# Design review of a nanobody against Q9XHZ8

## The starting interface

The starting design was a 119-residue nanobody (VHH) that sat on a mostly helical surface of its target, the protein with UniProt accession Q9XHZ8. All structures and outcomes here were computed, not measured, and real binding may differ.

Target sequence: MGDTKVETISRLAQWRIENFGPCSFKKSDPFKVGIWNWHLSIERNRYLSVRLFPELSRVSKEQPPVAKFVLRVSNVGPNRRFYISPVYEKLLRTTDDCVWHVDSSFHGRFTIDVEFLDLKICPVNGGEASPVWPTDATMQSISTQTTLKCLSRMLEESILTDVIIHTADGTLSAHKAILSASSTVFKSMFHHDLMEKESSTIHIDDMSRESCMALLSYLYGNITQEEFWKHRLALLGAANKYDITDLKAACEESLMEDINSSNVLERLQEAWLYQLEKLKKGCLMYLFDFGKIYDVREEISSFFRQADRELMLEMFQEVLSVWKPV

Starting nanobody: EVQLLESGGGEVQPGGSLRLSCAASGFTFSSYAISWYRQAPGKQREWVSTITRGGSTNYAESVKGRFTISRDNAKNTLYLQMSSLRAEDTAVYYCAAFGFTGSTEFDYWGQGTLVTVKP

Here is the predicted structure of the unmutated complex.
């Protein structure tokens, strides 16, 4: 067992130093990360100087590493102290390309860690460096975008649609599987029909063709921000009716963002209708802040004539909580 | 153990009314959408109505305006108020609960209650 061996796991390398006494220099055995063999070395002056470098070879000369990494030094024991380098991003050709000075003196037993955050092969011809490891985020992004394109095509081109939706002013074609996966109500409607290969018809008489298309665009993952804003209230109604919880929450958050005197009473009614506690509280706070209820004085009579009596009671209770005696 | 138990079925004249109940136990009733289905002799089981966790209701076209679904979460009970009954409403009526928690299409079914509308 030597104290020059570096242990590696994935992108982490650890060098355990057993005894660093009056000797002013140690160099680790080579350890492989990527296509290179690497060394760590330490030198004691007034500081501990830590170096990371590739072993000089034909590979490292022709294909030098570009590395993004962090170095750490810690003592061993229950009261561990750590020194952590900046995140370095460097082309590492020589022993002098990475020198980290630790503003402390270490003796005896301690460890040095290297964590490689990114590692690239630098081409000799000056092209772009190629990654040693594929990034999971990049592959996930490609896979996600491919899937969204497929879903968009399925909807736009009516590929193997199996349900016709009759809206208030037109029809749309869709897929029972997409609808059923997104809504317990649609899952319930199509239970038998999922086993049958026949087309079905459903009626959504409370939505226009355009607003129902916005709902489908949401479910197929291709709704635009403009389309969402235009149809927020219709989408809220649909999300409540078909138990699409994430859409219902998204509509609520959006409607809270732009509460004003021209829309507050309508939004309070919608919040009551769909049991949206956050939106209801937001509307009540707006109305009872600094006399803003006066700004809706012309509409308030009509609102109270149409409002549920329990909503009116709750509004009165909120007035009482705001006007507590001092 | 999960249990759904329908009751309230029986014989009724055309144009009459009947109220079905479905008592639920063994699961968190308030966390599920609950549905009524029916199956006439020799026919496929068909969806009748669904009530969501939040109380929103949906109906098959054949019963819209005549049937009303409701739930009482405090009593863990689902109801179906049927009015203006017709001969074609004769069927065994089932309640079912479902969610997104498993790979099955429906999580739980009741045993059914027979409704007969005599000509």
């Amino acid at each position: 067992m030597g104290d020059t061996k570096v242990e590696t796991i994935s992108r982490l390398a650890q060098w355990r130093i057993e005894n660093f006494g009056p000797c002013s220099f140690k160099k680790s055995d080579p350890f492989k990360v990527g296509i290179w063999n690497w060394h760590l070395s330490i030198e004691r002056n007034r500081y501990l100087s830590v170096r990371l470098f590739p072993e000089l070879s034909r590979v490292s000369k022709e294909q030098p590493p570009v590395a993004k990494f962090v170095l750490r030094v810690s003592n061993v024991g229950p009261n561990r102290r750590f020194y952590i380098s900046p995140v370095y991003e460097k082309l590492l050709r020589t022993t002098d390309d990475c020198v980290w000075h630790v503003d402390s003196s270490f003796h005896g037993r301690f460890t040095i860690d290297v964590e490689f955050l990114d590692l690239k092969i630098c081409p000799v011809n000056g092209g772009e460096a190629s990654p040693v490891w594929p990034t999971d985020a990049t592959m996930q992004s490609i896979s996600t975008q491919t899937t969204l394109k497929c879903l968009s095509r399925m909807l736009e081109e009516s590929i193997l649609t199996d349900v016709i939706i009759h809206t208030a002013d037109g029809t749309l074609s869709a897929h029972k599987a997409i609808l059923s996966a997104s809504s317990t109500v649609f899952k319930s409607m199509f239970h038998h029909d999922l086993m049958e290969k026949e087309s079905s018809t459903i009626h959504i008489d409370d939505m226009s063709r355009e607003s129902c298309m916005a709902l489908l665009s949401y479910l197929y993952g291709n709704i635009t921000q403009e389309e969402f804003w235009k149809h927020r209230l219709a989408l809220l109604g649909a999300a409540n009716k078909y138990d699409i919880t994430d859409l219902k929450a998204a509509c609520e958050e959006s409607l809270m963002e732009d509460i004003n005197s021209s829309n507050v009473l309508e939004r309070l009614q919608e919040a009551w209708l769909y049991q949206l506690e956050k939106l209801k509280k937001g509307c009540l706070m707006y109305l009872f802040d600094f006399g803003k209820i006066y700004d809706v004085r012309e509409e308030i009579s009509s609102f109270f004539r149409q409002a549920d009596r329990e909503l009116m009671l709750e509004m009165f209770q909120e007035v009482l909580s705001v006007w507590k005696p001092v | 153990e999960v249990q759904l138990l329908e009751s309230g079925g029986g014989e009724v004249q055309p144009g009459g009314s009947l109220r079905l109940s479905c008592a639920a136990s063994g699961f968190t009733f308030s966390s599920y959408a609950i549905s009524w289905y029916r199956q006439a002799p020799g026919k496929q089981r068909e969806w009748v109505s669904t009530i969501t966790r939040g109380g929103s209701t949906n109906y098959a076209e054949s019963v819209k305006g005549r049937f009303t679904i409701s739930r009482d979460n405090a009593k863990n009970t689902l109801y179906l108020q049927m009015s203006s009954l017709r001969a074609e409403d004769t069927a065994v009526y089932y309640c079912a609960a479902f969610g997104f928690t498993g790979s099955t299409e429906f999580d739980y079914w009741g045993q059914g209650t027979l409704v007969t509308v005599k000509p």

Residues are numbered sequentially along each chain, not by an antibody scheme. In the binder's CDR1, Ser35 hydrogen-bonded to target Ser188. In CDR2, Thr50 lay against target Val185, and Arg53 formed a salt bridge with target Asp243. Binder Asn58 rested on target Val185, Met189 and Lys241, with a hydrogen bond to the backbone of that lysine. From CDR3, Phe100 reached target Thr184.

The framework also took part. Its Tyr37 bonded to the backbone of target Ser188, Trp47 covered target Ser188 and Met189, and Trp109 met target His191. Binder Gln44 and Arg45 engaged target His192, and Glu61 touched target His203.

Each variant was made from the best design so far, called the template, and compared with it.

## Serines in CDR3 and CDR2

Following the mutation of Ser103 to Gly in CDR3, the binder was predicted to hold the target about as tightly as the template. Neither residue made a lasting target contact, so removing the side chain apparently cost little. Elsewhere, binder Gln44 gained a hydrogen bond to target Glu196 and binder Asn58 lost touch with target Met189. The mutation was not kept.

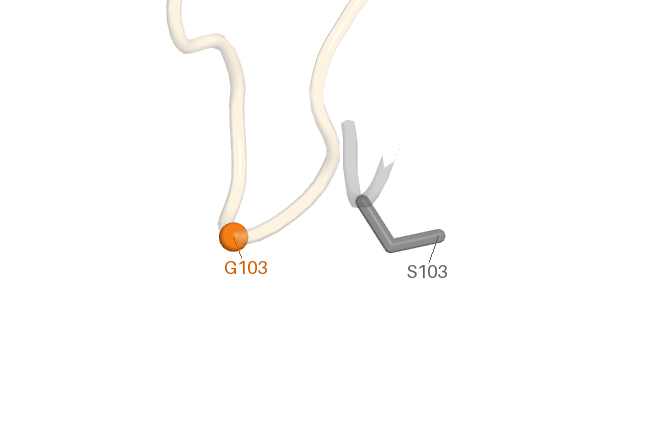
Ser103 to Gly, with the old binder laid onto the new pose, the old side chain in gray and the new residue in orange; target residues, otherwise blue, are too distant to appear. Each close-up shows one of several predicted models, with close polar atoms joined by dashes; only those that persist from model to model count as bonds in the text.

The Ser56 to Glu mutant, in CDR2, was expected to bind far less avidly than the template. The serine had only grazed target Asn240 and Lys241, and with glutamate the binder could no longer be placed reliably. A longer, negatively charged side chain may have fitted poorly near the stretch bearing target Asp243, but without a dependable structure that remained a guess. Ser56 stayed.

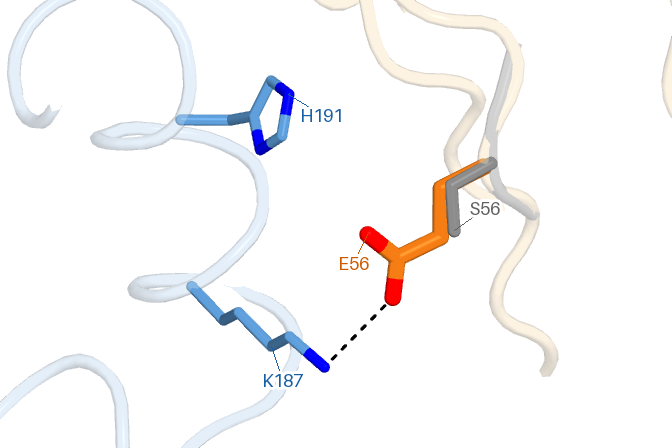
Ser56 to Glu, with the old binder laid onto the new pose and target Lys187 and His191 drawn.

## The loops around target Thr184

Predicted affinity following Ala33 to Val in CDR1 and Phe100 to Trp in CDR3 turned out slightly higher. Alanine had scarcely reached target Thr184, whereas valine packed against it, and tryptophan kept the contact that phenylalanine had made with the same threonine. Binder Tyr37 and Trp109 also gained contact with target His192. The larger side chains probably covered this patch more fully, though neither could be credited alone. This variant became the template.

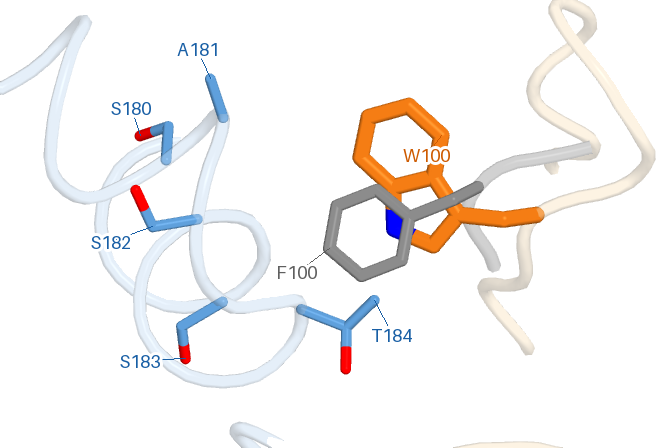
Phe100 to Trp beside target Ser180, Ala181, Ser182, Ser183 and Thr184.

Taken as a whole, the variant combining Val33 to Ile, Phe98 to Val and Trp100 to Phe was predicted to bind far less tightly than the template. Binder Val33 and Trp100 had both leaned on target Thr184, while Phe98 in CDR3 had lain against target Ser188 and His191. The variant had no trustworthy binding position. Enlarging one side chain while shrinking two may have spoiled their joint fit, but no single cause could be identified, and the set was dropped.

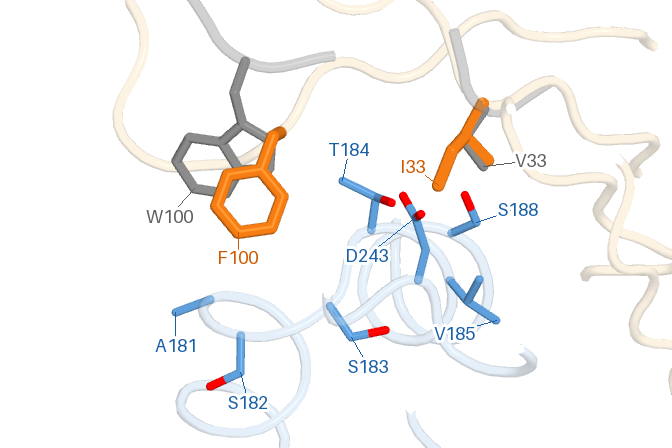
Val33 to Ile and Trp100 to Phe, with target Ala181 through Val185, Ser188 and Asp243.

## CDR2 and the framework beyond it

When Gly54 to Thr in CDR2, Lys64 to Gln in the framework and Thr101 to Ser in CDR3 were introduced, the computed verdict for binding was essentially no change. Glycine had just brushed target Gln275, while the threonine hydrogen-bonded to target Asn240. Positions 64 and 101 had no stable target contact before or after. Binder Ser56 and Asp107 gained hydrogen bonds, but Trp100 came away from target Thr184 and Glu61 from target His203. Gains and losses may have cancelled, and the template stood.

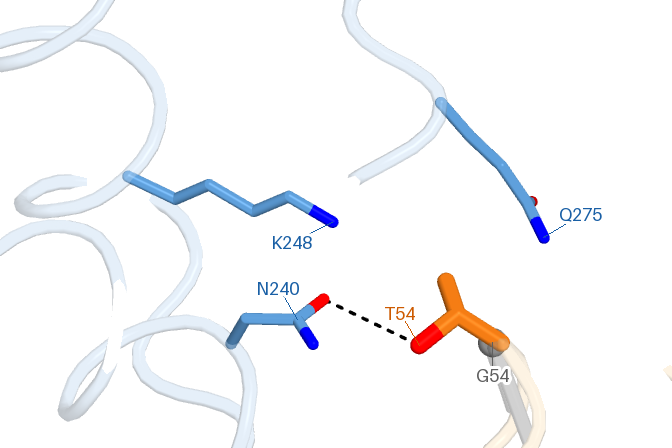
Gly54 to Thr, with target Asn240, Lys248 and Gln275.

Following Arg53 to Gln in CDR2, the binder was predicted to bind less tightly. Arginine had made a salt bridge to target Asp243 and a hydrogen bond to target Thr245. The shorter, neutral glutamine only skimmed target Asp243 and Arg81. New contacts from binder Thr28 and Ser31 to target Asn79 and Arg81 did not compensate, and binder Phe98 and Trp109 each lost some packing. The likeliest reading was that the aspartate favored a long, positively charged partner. Arg53 was retained.

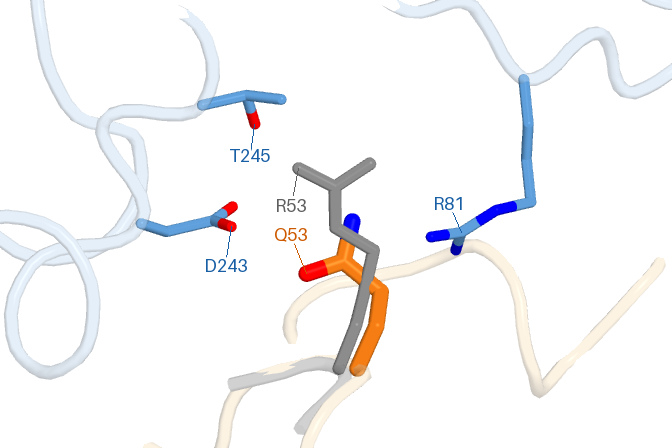
Arg53 to Gln, with target Arg81, Asp243 and Thr245.

The mutant carrying Glu61 to Asp in the framework and Trp100 to Phe was expected to bind slightly less avidly than the template. Glutamate had rested on target His203, close to the like charge of target Asp205, and aspartate instead hydrogen-bonded to the histidine. Phenylalanine did not maintain tryptophan's contact with target Thr184. The smaller ring seemed the more plausible source of the loss, although the two mutations were not separated. Neither was carried forward.

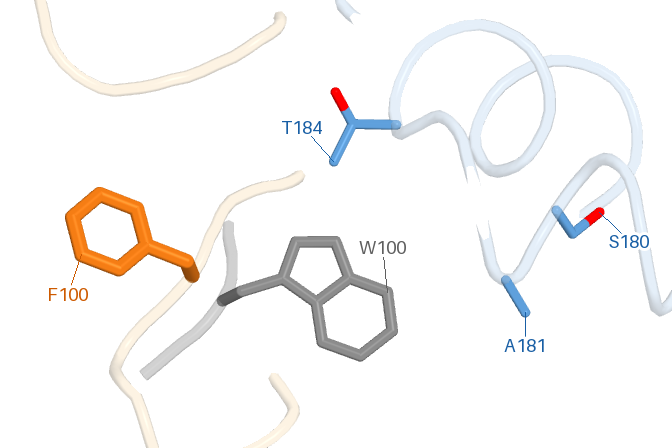
Trp100 to Phe, with target Ser180, Ala181 and Thr184.

## The loops facing target Ser188 and Asp243

Modelled affinity following Phe98 to Ile in CDR3 turned out higher. Phenylalanine had contacted target Ser188 and His191, and isoleucine kept the histidine while exchanging the serine for target Lys187. Binder Trp100 gained contact with target Ser183, although a salt bridge between binder Glu105 and target Lys187 disappeared. The more compact, branched side chain may have let the loop settle better against the helix, outweighing the lost charge pair. This variant became the template.

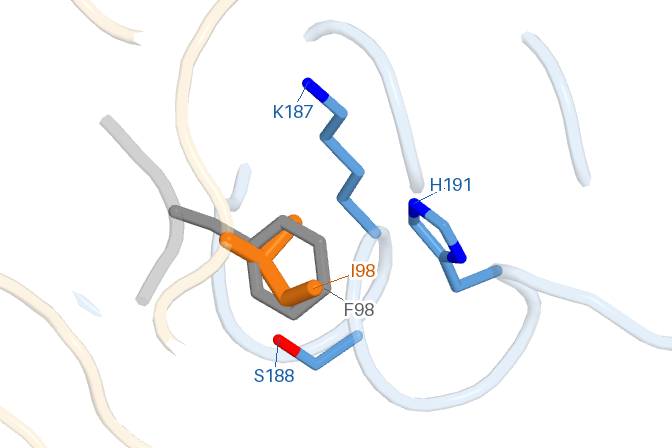
Phe98 to Ile, with target Lys187, Ser188 and His191.

Taken together, Val33 to Leu and Ser35 to Val, both in CDR1, gave a variant predicted to bind far less tightly than the template. Val33 had sat against target Thr184 and Ser35 had hydrogen-bonded to target Ser188. No convincing arrangement of the complex emerged for the variant. Valine has no hydroxyl to replace the serine's, and leucine may have crowded the target threonine, so either mutation could have been responsible. Both were discarded.

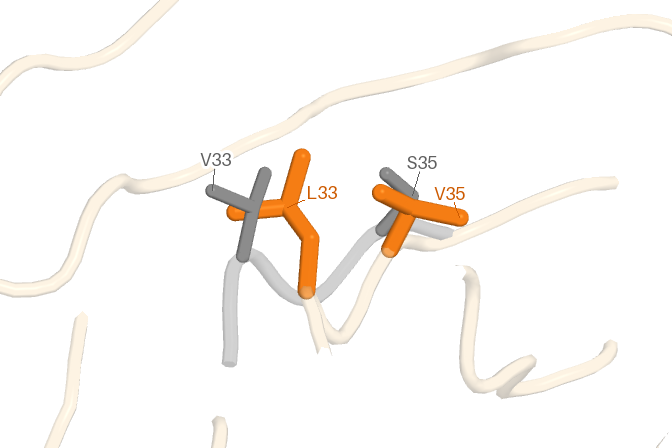
Val33 to Leu and Ser35 to Val, with the old binder laid onto the new pose and no target residue near enough to draw.

When Val33 to Ala, Arg53 to Ser and Ser56 to Glu were introduced, the computed verdict for binding was a large impairment. In the template, these residues had supplied packing against target Thr184, the salt bridge to target Asp243 and a hydrogen bond to target Asn240, respectively. The variant's position was too uncertain to read contacts from. Glu56 alone had been very damaging in the starting design and might have sufficed here, though losing the arginine probably hurt too. The template was unchanged.

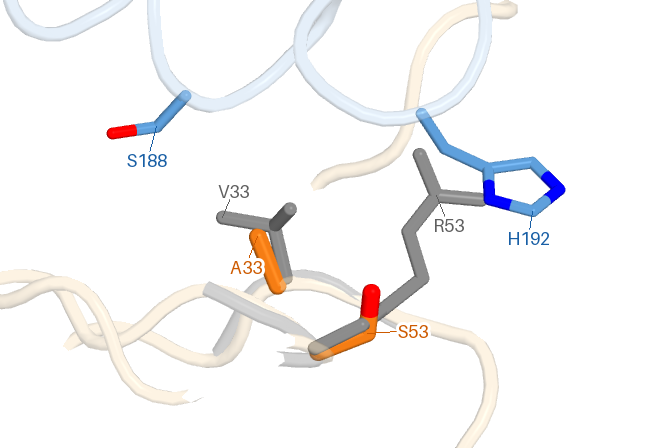
Val33 to Ala and Arg53 to Ser, with the old binder laid onto the new pose and target Ser188 and His192 drawn.

## Framework position 64 and the CDR2 turn

Following Lys64 to Gln, the binder was expected to bind about as tightly as the template. The framework lysine had made only glancing contact with target His203 and Asp205, and glutamine made none consistently. Binder Glu61 was no longer close to target Asp205, while binder Gln44 and the Gly54 backbone gained hydrogen bonds to target Glu196 and Gln275. These shifts brought no clear benefit, and the mutation was not adopted.

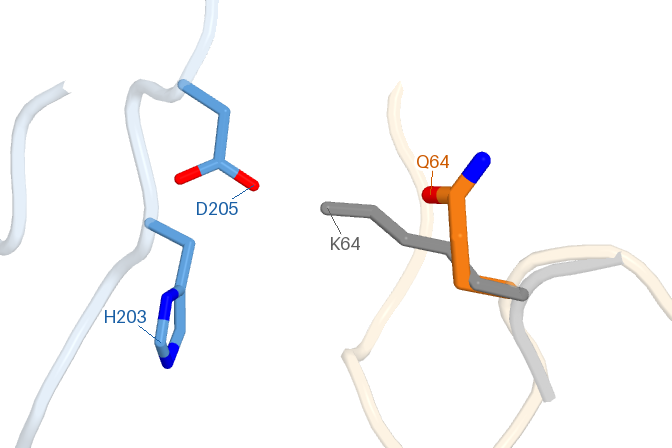
Lys64 to Gln, with target His203 and Asp205.

The mutant pairing Gly54 to Thr with Lys64 to Gln was predicted to bind more avidly than the template. Where glycine had hardly met target Gln275, threonine packed against it and hydrogen-bonded to target Asn240. Gln64 again had no regular partner, and binder Glu61 again moved clear of target Asp205. Because Lys64 to Gln alone had been neutral on this template, the gain pointed to Thr54, whose hydroxyl and methyl groups could provide both kinds of contact. The same pair had given no gain earlier, alongside Ser101 and Phe98, so the benefit appeared to depend on context. Both mutations entered the template.

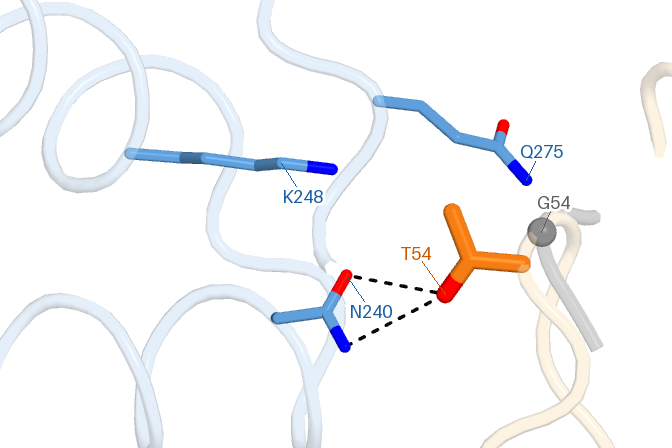
Gly54 to Thr among target Asn240, Lys248 and Gln275.

## Side chains against target His191 and Lys241

Computed affinity following Ile98 to Val turned out about the same. The smaller residue lost contact with target Lys187 but kept target His191, and its backbone hydrogen-bonded to target Ser188. Either branched side chain therefore seemed acceptable here, suggesting that Val98 alone did not explain the large loss in the earlier triple variant that contained it. Ile98 remained.

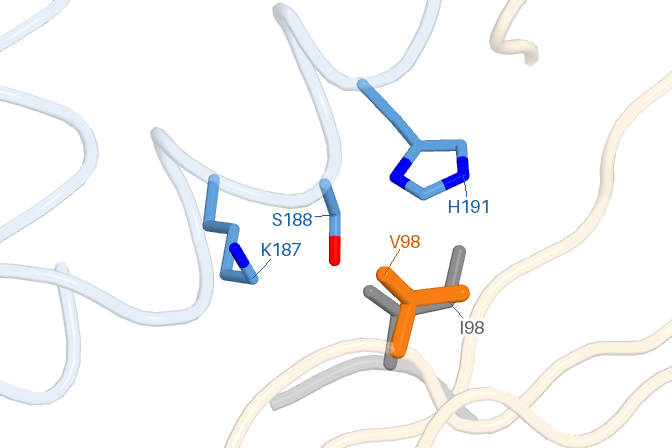
Ile98 to Val, with target Lys187, Ser188 and His191.

Taken alone, Asn58 to Ile in CDR2 was predicted to weaken binding relative to the template. Isoleucine still touched target Val185 and Lys241 and reached target Tyr242, but it gave up target Met189 and the hydrogen bond to the Lys241 backbone. Binder Trp47 also lost contact with target Ser188. Nonpolar packing apparently could not replace the asparagine amide, perhaps because it left a backbone group without a partner. Asn58 was kept.

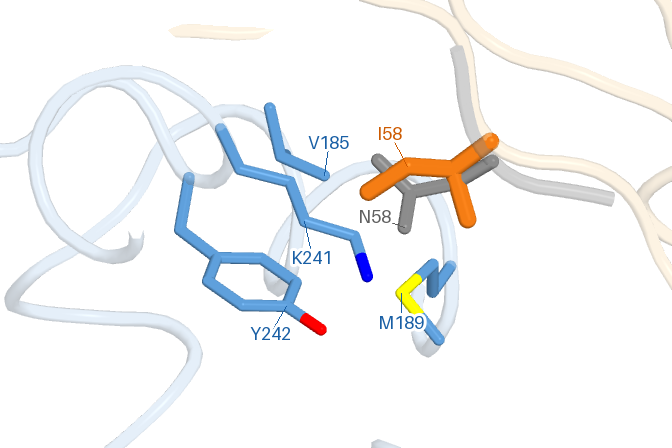
Asn58 to Ile, with target Val185, Met189, Lys241 and Tyr242.

## The whole interface

The best design carried Ala33 to Val, Gly54 to Thr, Lys64 to Gln, Phe98 to Ile and Phe100 to Trp. It was predicted to bind far better than the starting design, with moderate confidence in the modelled interface.

Final nanobody: EVQLLESGGGEVQPGGSLRLSCAASGFTFSSYVISWYRQAPGKQREWVSTITRTGSTNYAESVQGRFTISRDNAKNTLYLQMSSLRAEDTAVYYCAAIGWTGSTEFDYWGQGTLVTVKP

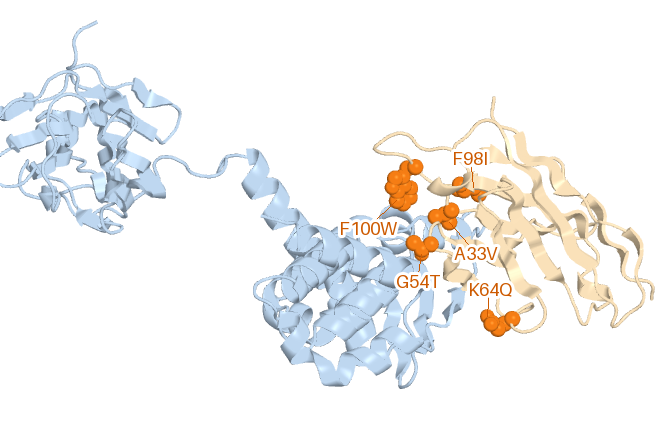
The final complex, with the target in pale blue, the binder in pale orange and side chains that differ from the start as orange spheres.

The predictions favored closely fitted nonpolar side chains along target Ala181 to His191. On the binder, that meant valine at 33 together with tryptophan at 100, which finally spanned target Ala181 through Thr184 and Lys187. At 98, isoleucine was preferred to phenylalanine, and valine did about as well. Binder Tyr37, Trp47 and Trp109 supplied framework contacts but were never varied.

Around that packing, the predictions favored specific polar partners: a positive Arg53 for target Asp243, the Asn58 amide for the target Lys241 backbone, and small hydroxyl-bearing Thr54 and Ser56 for target Asn240. Binder Ser35 kept its bond to target Ser188 but was never tested alone. The single mutations at binder positions 64 and 103 mattered little.

The predictions argued against glutamate at binder position 56, losing the arginine at 53 and a nonpolar replacement at 58. They also disfavored both combinations that enlarged position 33 beyond valine, one of which removed the Ser35 hydroxyl as well.